# Editing a minibinder for an FeS cluster biogenesis protein

The target is an FeS cluster biogenesis domain-containing protein from Bacteroidota.

Target sequence: MKITPEASAELEKILRESEKEGAGIRIFSTRGCCGPSIQMDIAPQPGSEDTIITIGNIDFFIEKSLVSTLSSVTLDYGTNGFKLNGLVSPGKCCN

Starting binder: GPPYPYDATVSLFEEATGREVFLEARLYRPEPLTDAEIRRVAERFFRLADRPARPPGPYTLAFALRDLRTGDQYFFIRRRAQ

All structures here are computational predictions, and each outcome comes from assessing the modelled interface, not from an experiment.

## Mutant 1: F63H and Y74D

On binder strand 3, F63 grazes target Q39; on strand 4, Y74 rests against target N80 and K83. What happens when both become more polar?

Result: The pair is predicted to weaken binding, so the starting design remains the incumbent. The mutant cannot be placed reliably on the target. Losing the ring at 74 may cost packing, though F63H could also be responsible.

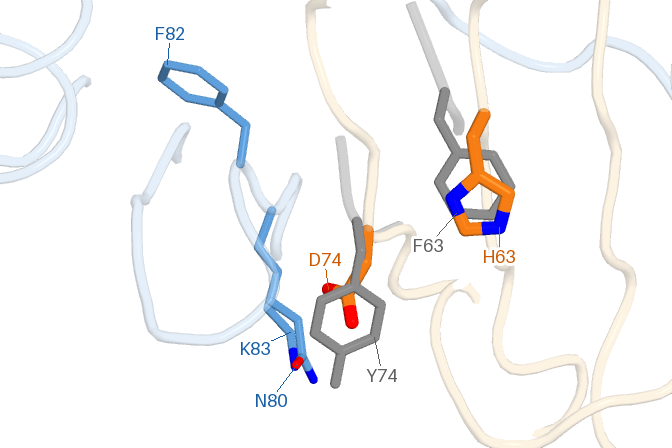
Y74D and F63H near target N80, F82 and K83, with old side chains gray, new ones orange and target residues blue. In every panel, a dashed line is a polar contact in that particular model; the text goes by what most predictions agree on, which may be fewer bonds.

## Mutant 2: T9Y

Binder T9, on strand 1, only brushes target T30, S37 and Q39. How does a large aromatic side chain fare here?

Result: It ranks about level with the incumbent and is not kept. Y9 packs against target F28, T30 and Q39, but binder F13 leaves target F28 and binder I77 leaves target M40. Gains and losses may cancel.

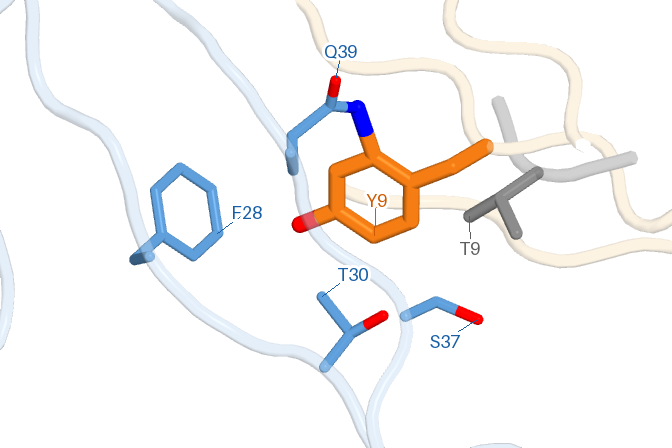
T9Y with target F28, T30, S37 and Q39.

## Mutant 3: E20L and I77Y

Binder E20, on strand 2, skims target T30, while I77, on strand 4, lies against target M40. What do leucine and tyrosine do in their places?

Result: The mutant ranks lower and is dropped. Its binding geometry is uncertain. Tyrosine may be too bulky beside target M40, but the edits cannot be judged separately.

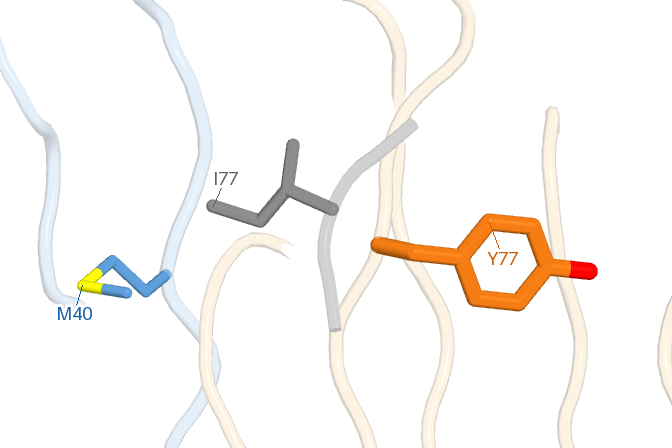
I77Y beside target M40, with the mutant overlaid on the incumbent's pose.

## Mutant 4: V10N and A25L

Binder V10, on strand 1, has no consistent target partner; A25, on strand 2, lightly touches target R31, G32 and C33. Does making one polar and the other larger matter?

Result: Predicted binding is essentially unchanged, and the incumbent stays. No dependable pose emerges, so contacts cannot explain the tie.

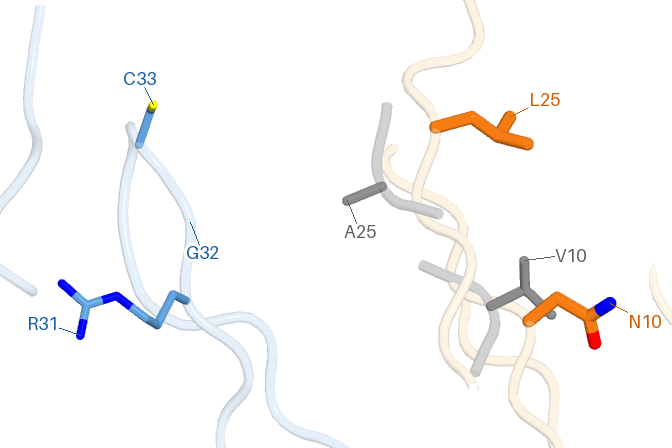
A25L and V10N with target R31, G32 and C33.

## Mutant 5: D7T and F75R

Binder D7, on strand 1, hydrogen-bonds to the backbone of target C33. F75, on strand 4, nestles among target I38, Q39, M40, F82 and L84, pairing backbones with F82. How do threonine and arginine compare?

Result: These edits are predicted to impair binding and are discarded. The model settles on no clear arrangement. Burying arginine's charge in a largely hydrophobic patch is probably costly, although D7T may contribute.

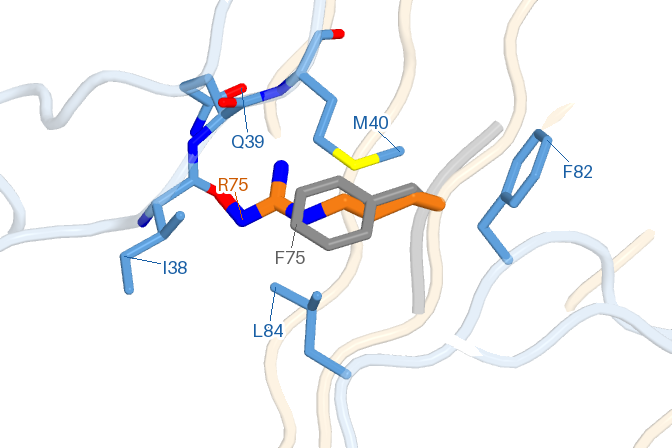
F75R with target I38, Q39, M40, F82 and L84.

## Mutant 6: T60R and A62I

On binder strand 3, T60 sits against target D41, and A62 grazes target Q39 and M40. What comes of adding positive charge and bulk?

Result: The ranking hardly moves, and neither edit is kept. In a shifted pose, R60 forms a salt bridge with target D41 and contacts target I42, while binder I62 meets D41. R60 also approaches target K20, whose like charge may offset the gain.

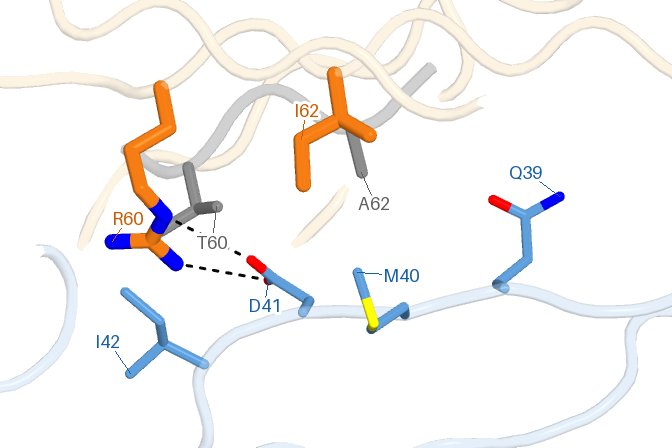
T60R and A62I with target Q39, M40, D41 and I42.

## Mutant 7: Q73H and Y74F

On binder strand 4, Q73 hydrogen-bonds to the backbone of target I38 and pairs backbones with target L84. Its neighbour Y74 contacts target N80 and K83. What if 73 gains a ring and 74 loses its hydroxyl?

Result: The pair is predicted to boost binding greatly, and this mutant becomes the incumbent. H73 retains glutamine's bonds, adds a hydrogen bond to target S37 and packs against target I38 and L87. F74 keeps tyrosine's partners. Histidine's polar ring plausibly suits this mixed polar and hydrophobic site, but neither edit is tested alone.

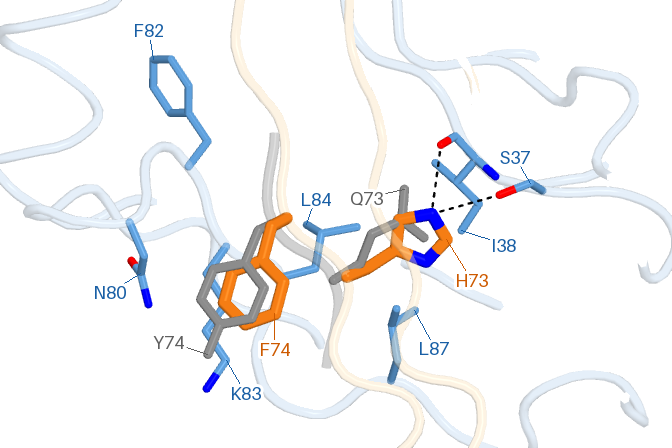
Q73H and Y74F with target S37, I38, N80, K83, L84 and L87.

## Mutant 8: H73D and F75W

Binder H73 engages target S37, I38, L84 and L87, and F75 occupies the patch around target M40 and F82. How does strand 4 respond to an acid and a larger ring?

Result: The mutant ranks far lower and is rejected. With its placement unresolved, the reasons are tentative: aspartate puts charge beside hydrophobic residues, and tryptophan may not fit.

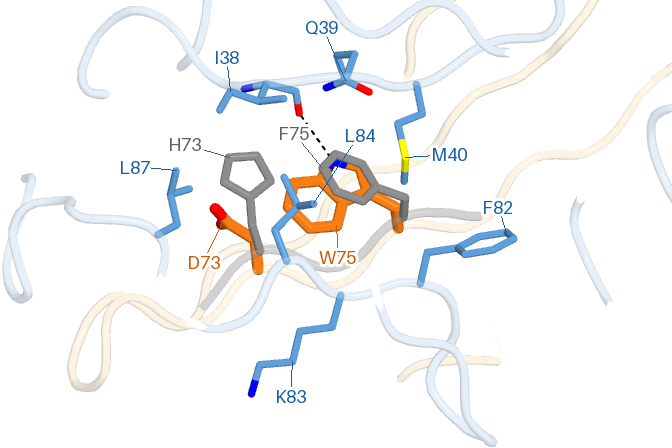
F75W and H73D with target I38, M40, F82, L84 and L87.

## Mutant 9: F76S

Binder F76, on strand 4, covers target loop residues N80 and G81. What is the effect of a small, polar serine?

Result: This edit alone is predicted to diminish binding sharply, so F76 stays. No trustworthy pose is found. The ring probably supplies packing that serine cannot, against the target loop or within the binder itself.

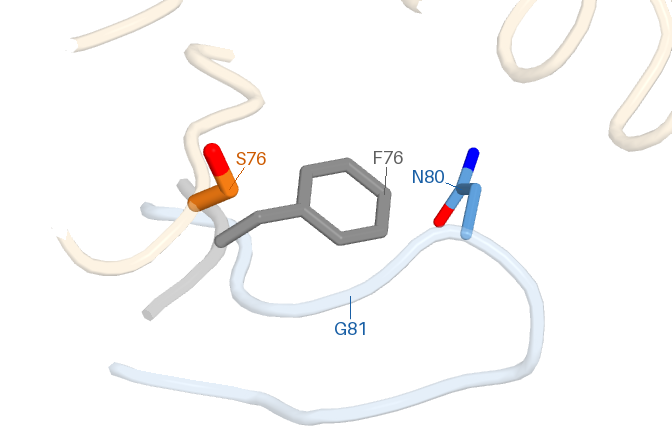
F76S with target N80 and G81.

## Mutant 10: A16M and A62G

Binder loop residue A16 brushes target K20 and P44. In the incumbent, A62 contacts target Q39 and D41, with a backbone hydrogen bond to Q39. What if the first grows and the second shrinks?

Result: Predicted binding holds about steady, and the edits are left behind. M16 finds no lasting partner, and G62 only skims target D41. Binder F13 gains contacts with target I42, A43 and P44, perhaps compensating.

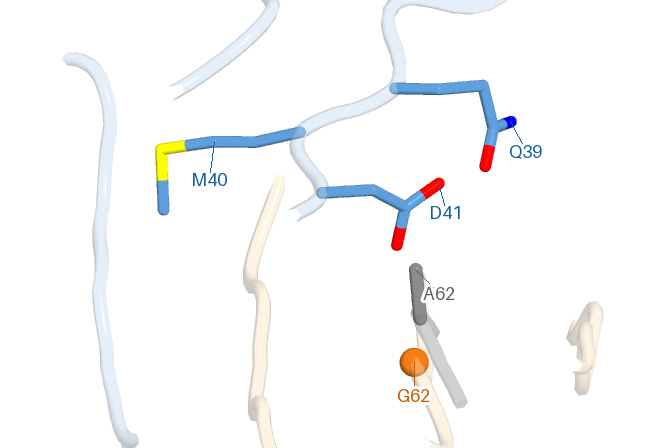
A62G with target Q39, M40 and D41.

## Mutant 11: A64E

Binder A64, on strand 3, makes only glancing contact with target I38 and Q39. How does glutamate fare there?

Result: A64E is predicted to weaken binding severely and is not retained. The complex has no well-defined arrangement. A longer, charged side chain may crowd the target strand or be buried without a partner; light contact need not mean spare room.

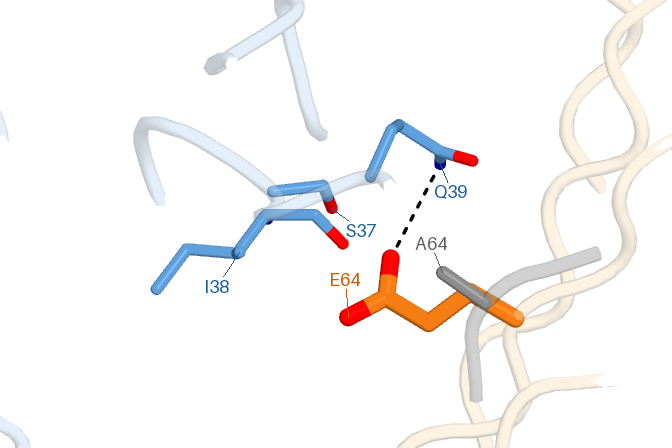
A64E with target S37, I38 and Q39.

## Mutant 12: D35E

From the binder's helix, D35 hydrogen-bonds to target T79 and N80 and leans on N80. Does lengthening the acid make a difference?

Result: The two designs rank about equally, so D35 remains. E35 loses the hydrogen bond to target N80 but still rests against it and bonds to target T79, which apparently suffices.

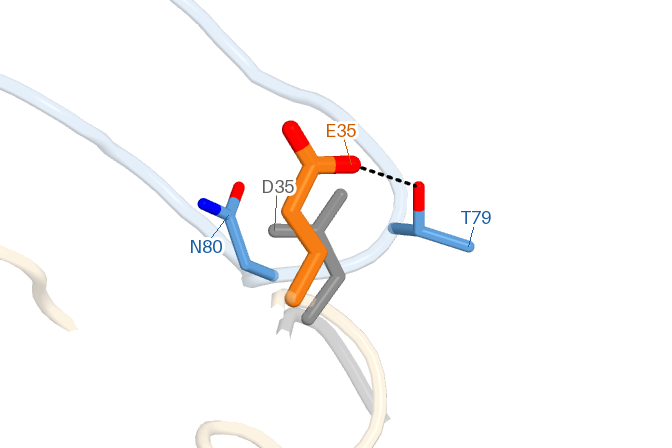
D35E with target T79 and N80.

## Mutant 13: A62M and H73I

Binder A62 adjoins target Q39 and D41. H73 hydrogen-bonds to target S37 and the I38 backbone while touching L87. What do methionine and isoleucine bring?

Result: Together they are predicted to impair binding heavily, and the incumbent stands. The mutant's position is indeterminate. Isoleucine cannot make histidine's side-chain hydrogen bonds, a plausible cause, though methionine may also crowd the interface.

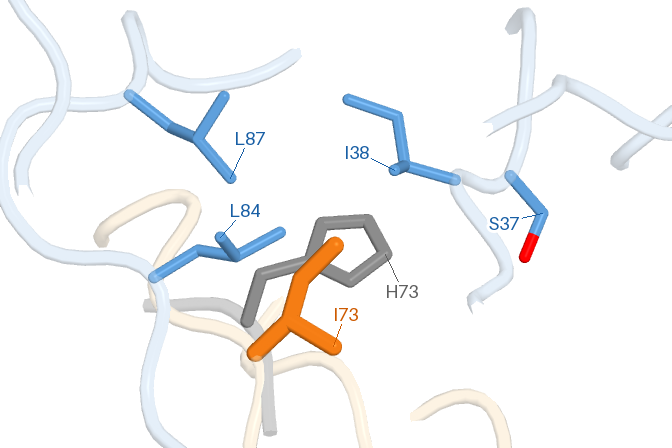
H73I with target S37, I38, L84 and L87.

## Mutant 14: Y4H and F75M

Binder Y4, on strand 1, grazes target C93, while F75 sits among target I38, Q39, M40, F82 and L84. What happens with histidine at 4 and a flexible hydrophobic chain at 75?

Result: Little changes in predicted binding, and the mutant is set aside. H4 has no stable contact. M75 keeps the backbone pairing and all of phenylalanine's partners except target I38, suggesting that this patch needs a hydrophobic fit more than a ring.

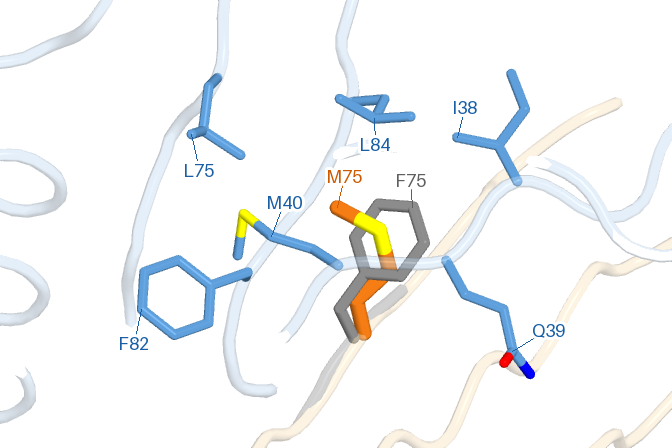
F75M with target I38, Q39, M40, L75, F82 and L84.

## Mutant 15: E24R and T70S

Neither binder E24, on strand 2, nor T70, in a loop, consistently touches the target. What follows from reversing one's charge and trimming the other?

Result: The mutant ranks higher, and both edits carry forward. R24 just reaches target T30 and R31; S70 has no regular partner. Binder E15 and A64 gain packing with target K20 and Q39, respectively, but binder D7 loses target G32 and C33, and binder E20 nears the like-charged target D41. These mixed changes offer no clear explanation.

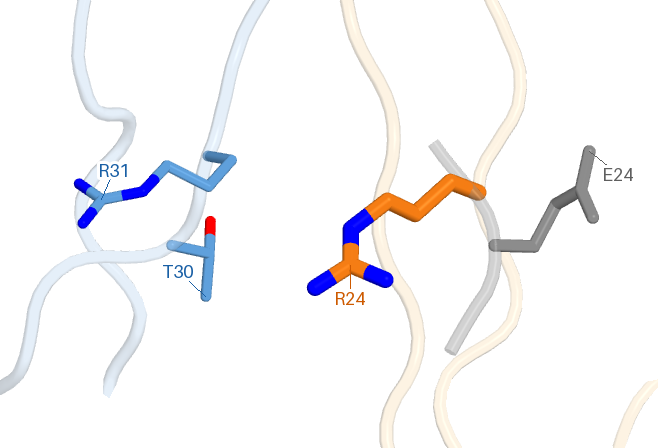
E24R with target T30 and R31.

## Mutant 16: R26D and R79I

Binder R26, on strand 2, skims target C33 and C94. R79, on strand 4, lies against target helix residues E17 and S18, hydrogen-bonding to the E17 backbone. What does replacing both arginines do?

Result: Binding is predicted to stay much the same, so both arginines remain. D26 makes no persistent contact, while I79 packs against target I14, E17, S18 and I42. Hydrophobic packing may make up for the lost hydrogen bond.

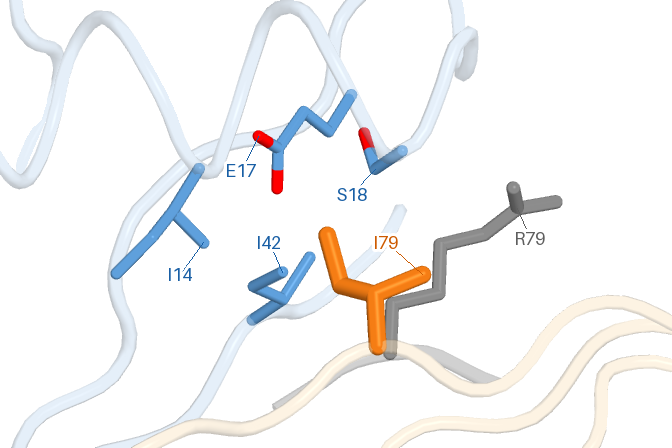
R79I with target I14, E17, S18 and I42.

## Mutant 17: I38S and F74I

The binder's own I38, in its helix, contacts target N80, and binder F74 contacts target N80 and K83. How do smaller side chains perform?

Result: They are predicted to diminish binding substantially and are dropped. S38 loses steady contact, whereas I74 still reaches target N80 and K83. Binder D35 and D72 lose packing with target T79 and K83, respectively. The fit around this target loop probably loosens, through either edit or both.

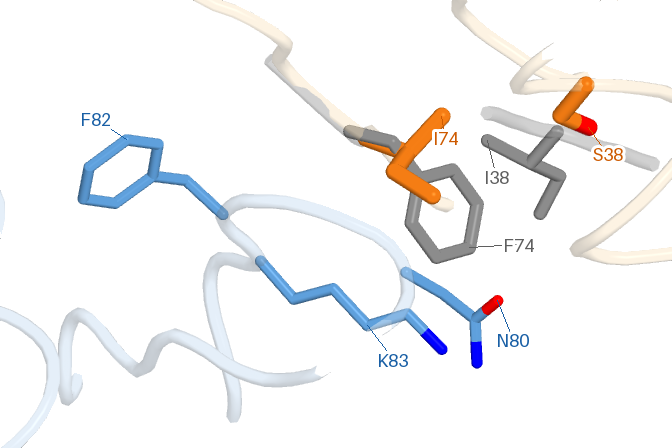
F74I and I38S with target N80, F82 and K83.

## Mutant 18: F13R

Binder F13, on strand 1, rests on target P44 in the incumbent. What happens when arginine replaces the ring?

Result: F13R is predicted to improve binding and joins the incumbent. R13 forms a salt bridge with target D41 and a hydrogen bond to the backbone of target I42. Complementing the acid appears more valuable than packing against the proline.

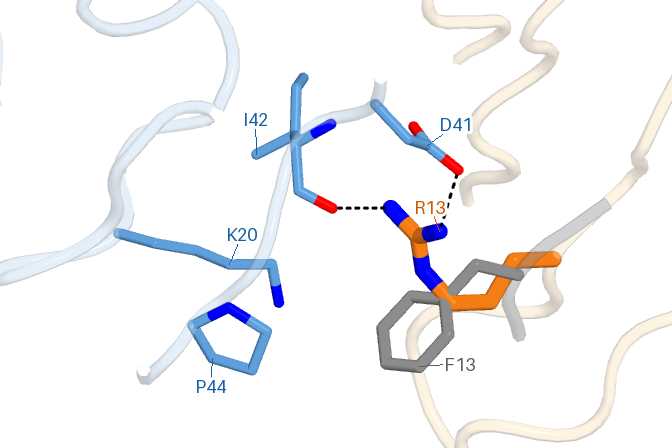
F13R with target K20, D41, I42 and P44.

## The final design

The best design overall carries F13R, E24R, T70S, Q73H and Y74F. It ranks far higher than the start, and its interface is predicted with confidence.

Final binder: GPPYPYDATVSLREEATGREVFLRARLYRPEPLTDAEIRRVAERFFRLADRPARPPGPYTLAFALRDLRSGDHFFFIRRRAQ

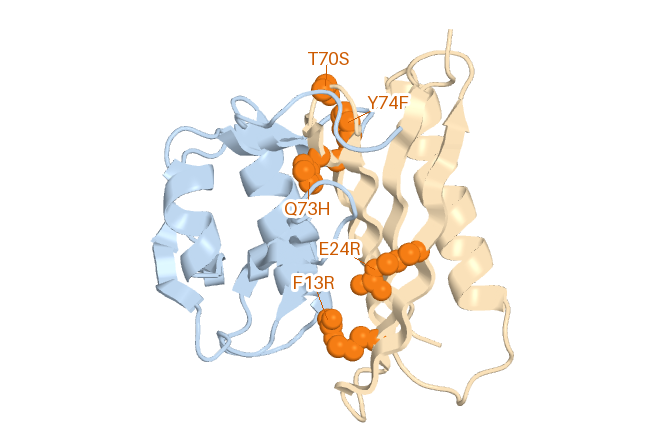
The final complex, with the target pale blue, the binder pale orange and side chains that differ from the start as orange spheres.

## What this target wants from a binder

The predictions favor an interface built on binder strand 4, whose backbone pairs with target F82 and L84. They favor histidine at 73, which both packs and hydrogen-bonds, together with phenylalanine at 74. Position 75 suits phenylalanine or apparently methionine, 76 a ring over target N80 and G81, and 77 isoleucine beside target M40.

Around this core, the preferred model has arginine at binder 13 facing target D41, and acids at binder 15 and 72 facing target K20 and K83. Binder D35, I38 and R39 hold the target loop around T79 and N80, with either acid tolerated at 35.

The clearest things to avoid are serine at binder 76 and glutamate in place of the small alanine at 64. Paired edits also caution, less directly, against aspartate or isoleucine at 73 or 74, arginine or tryptophan at 75, tyrosine at 77 and serine at 38.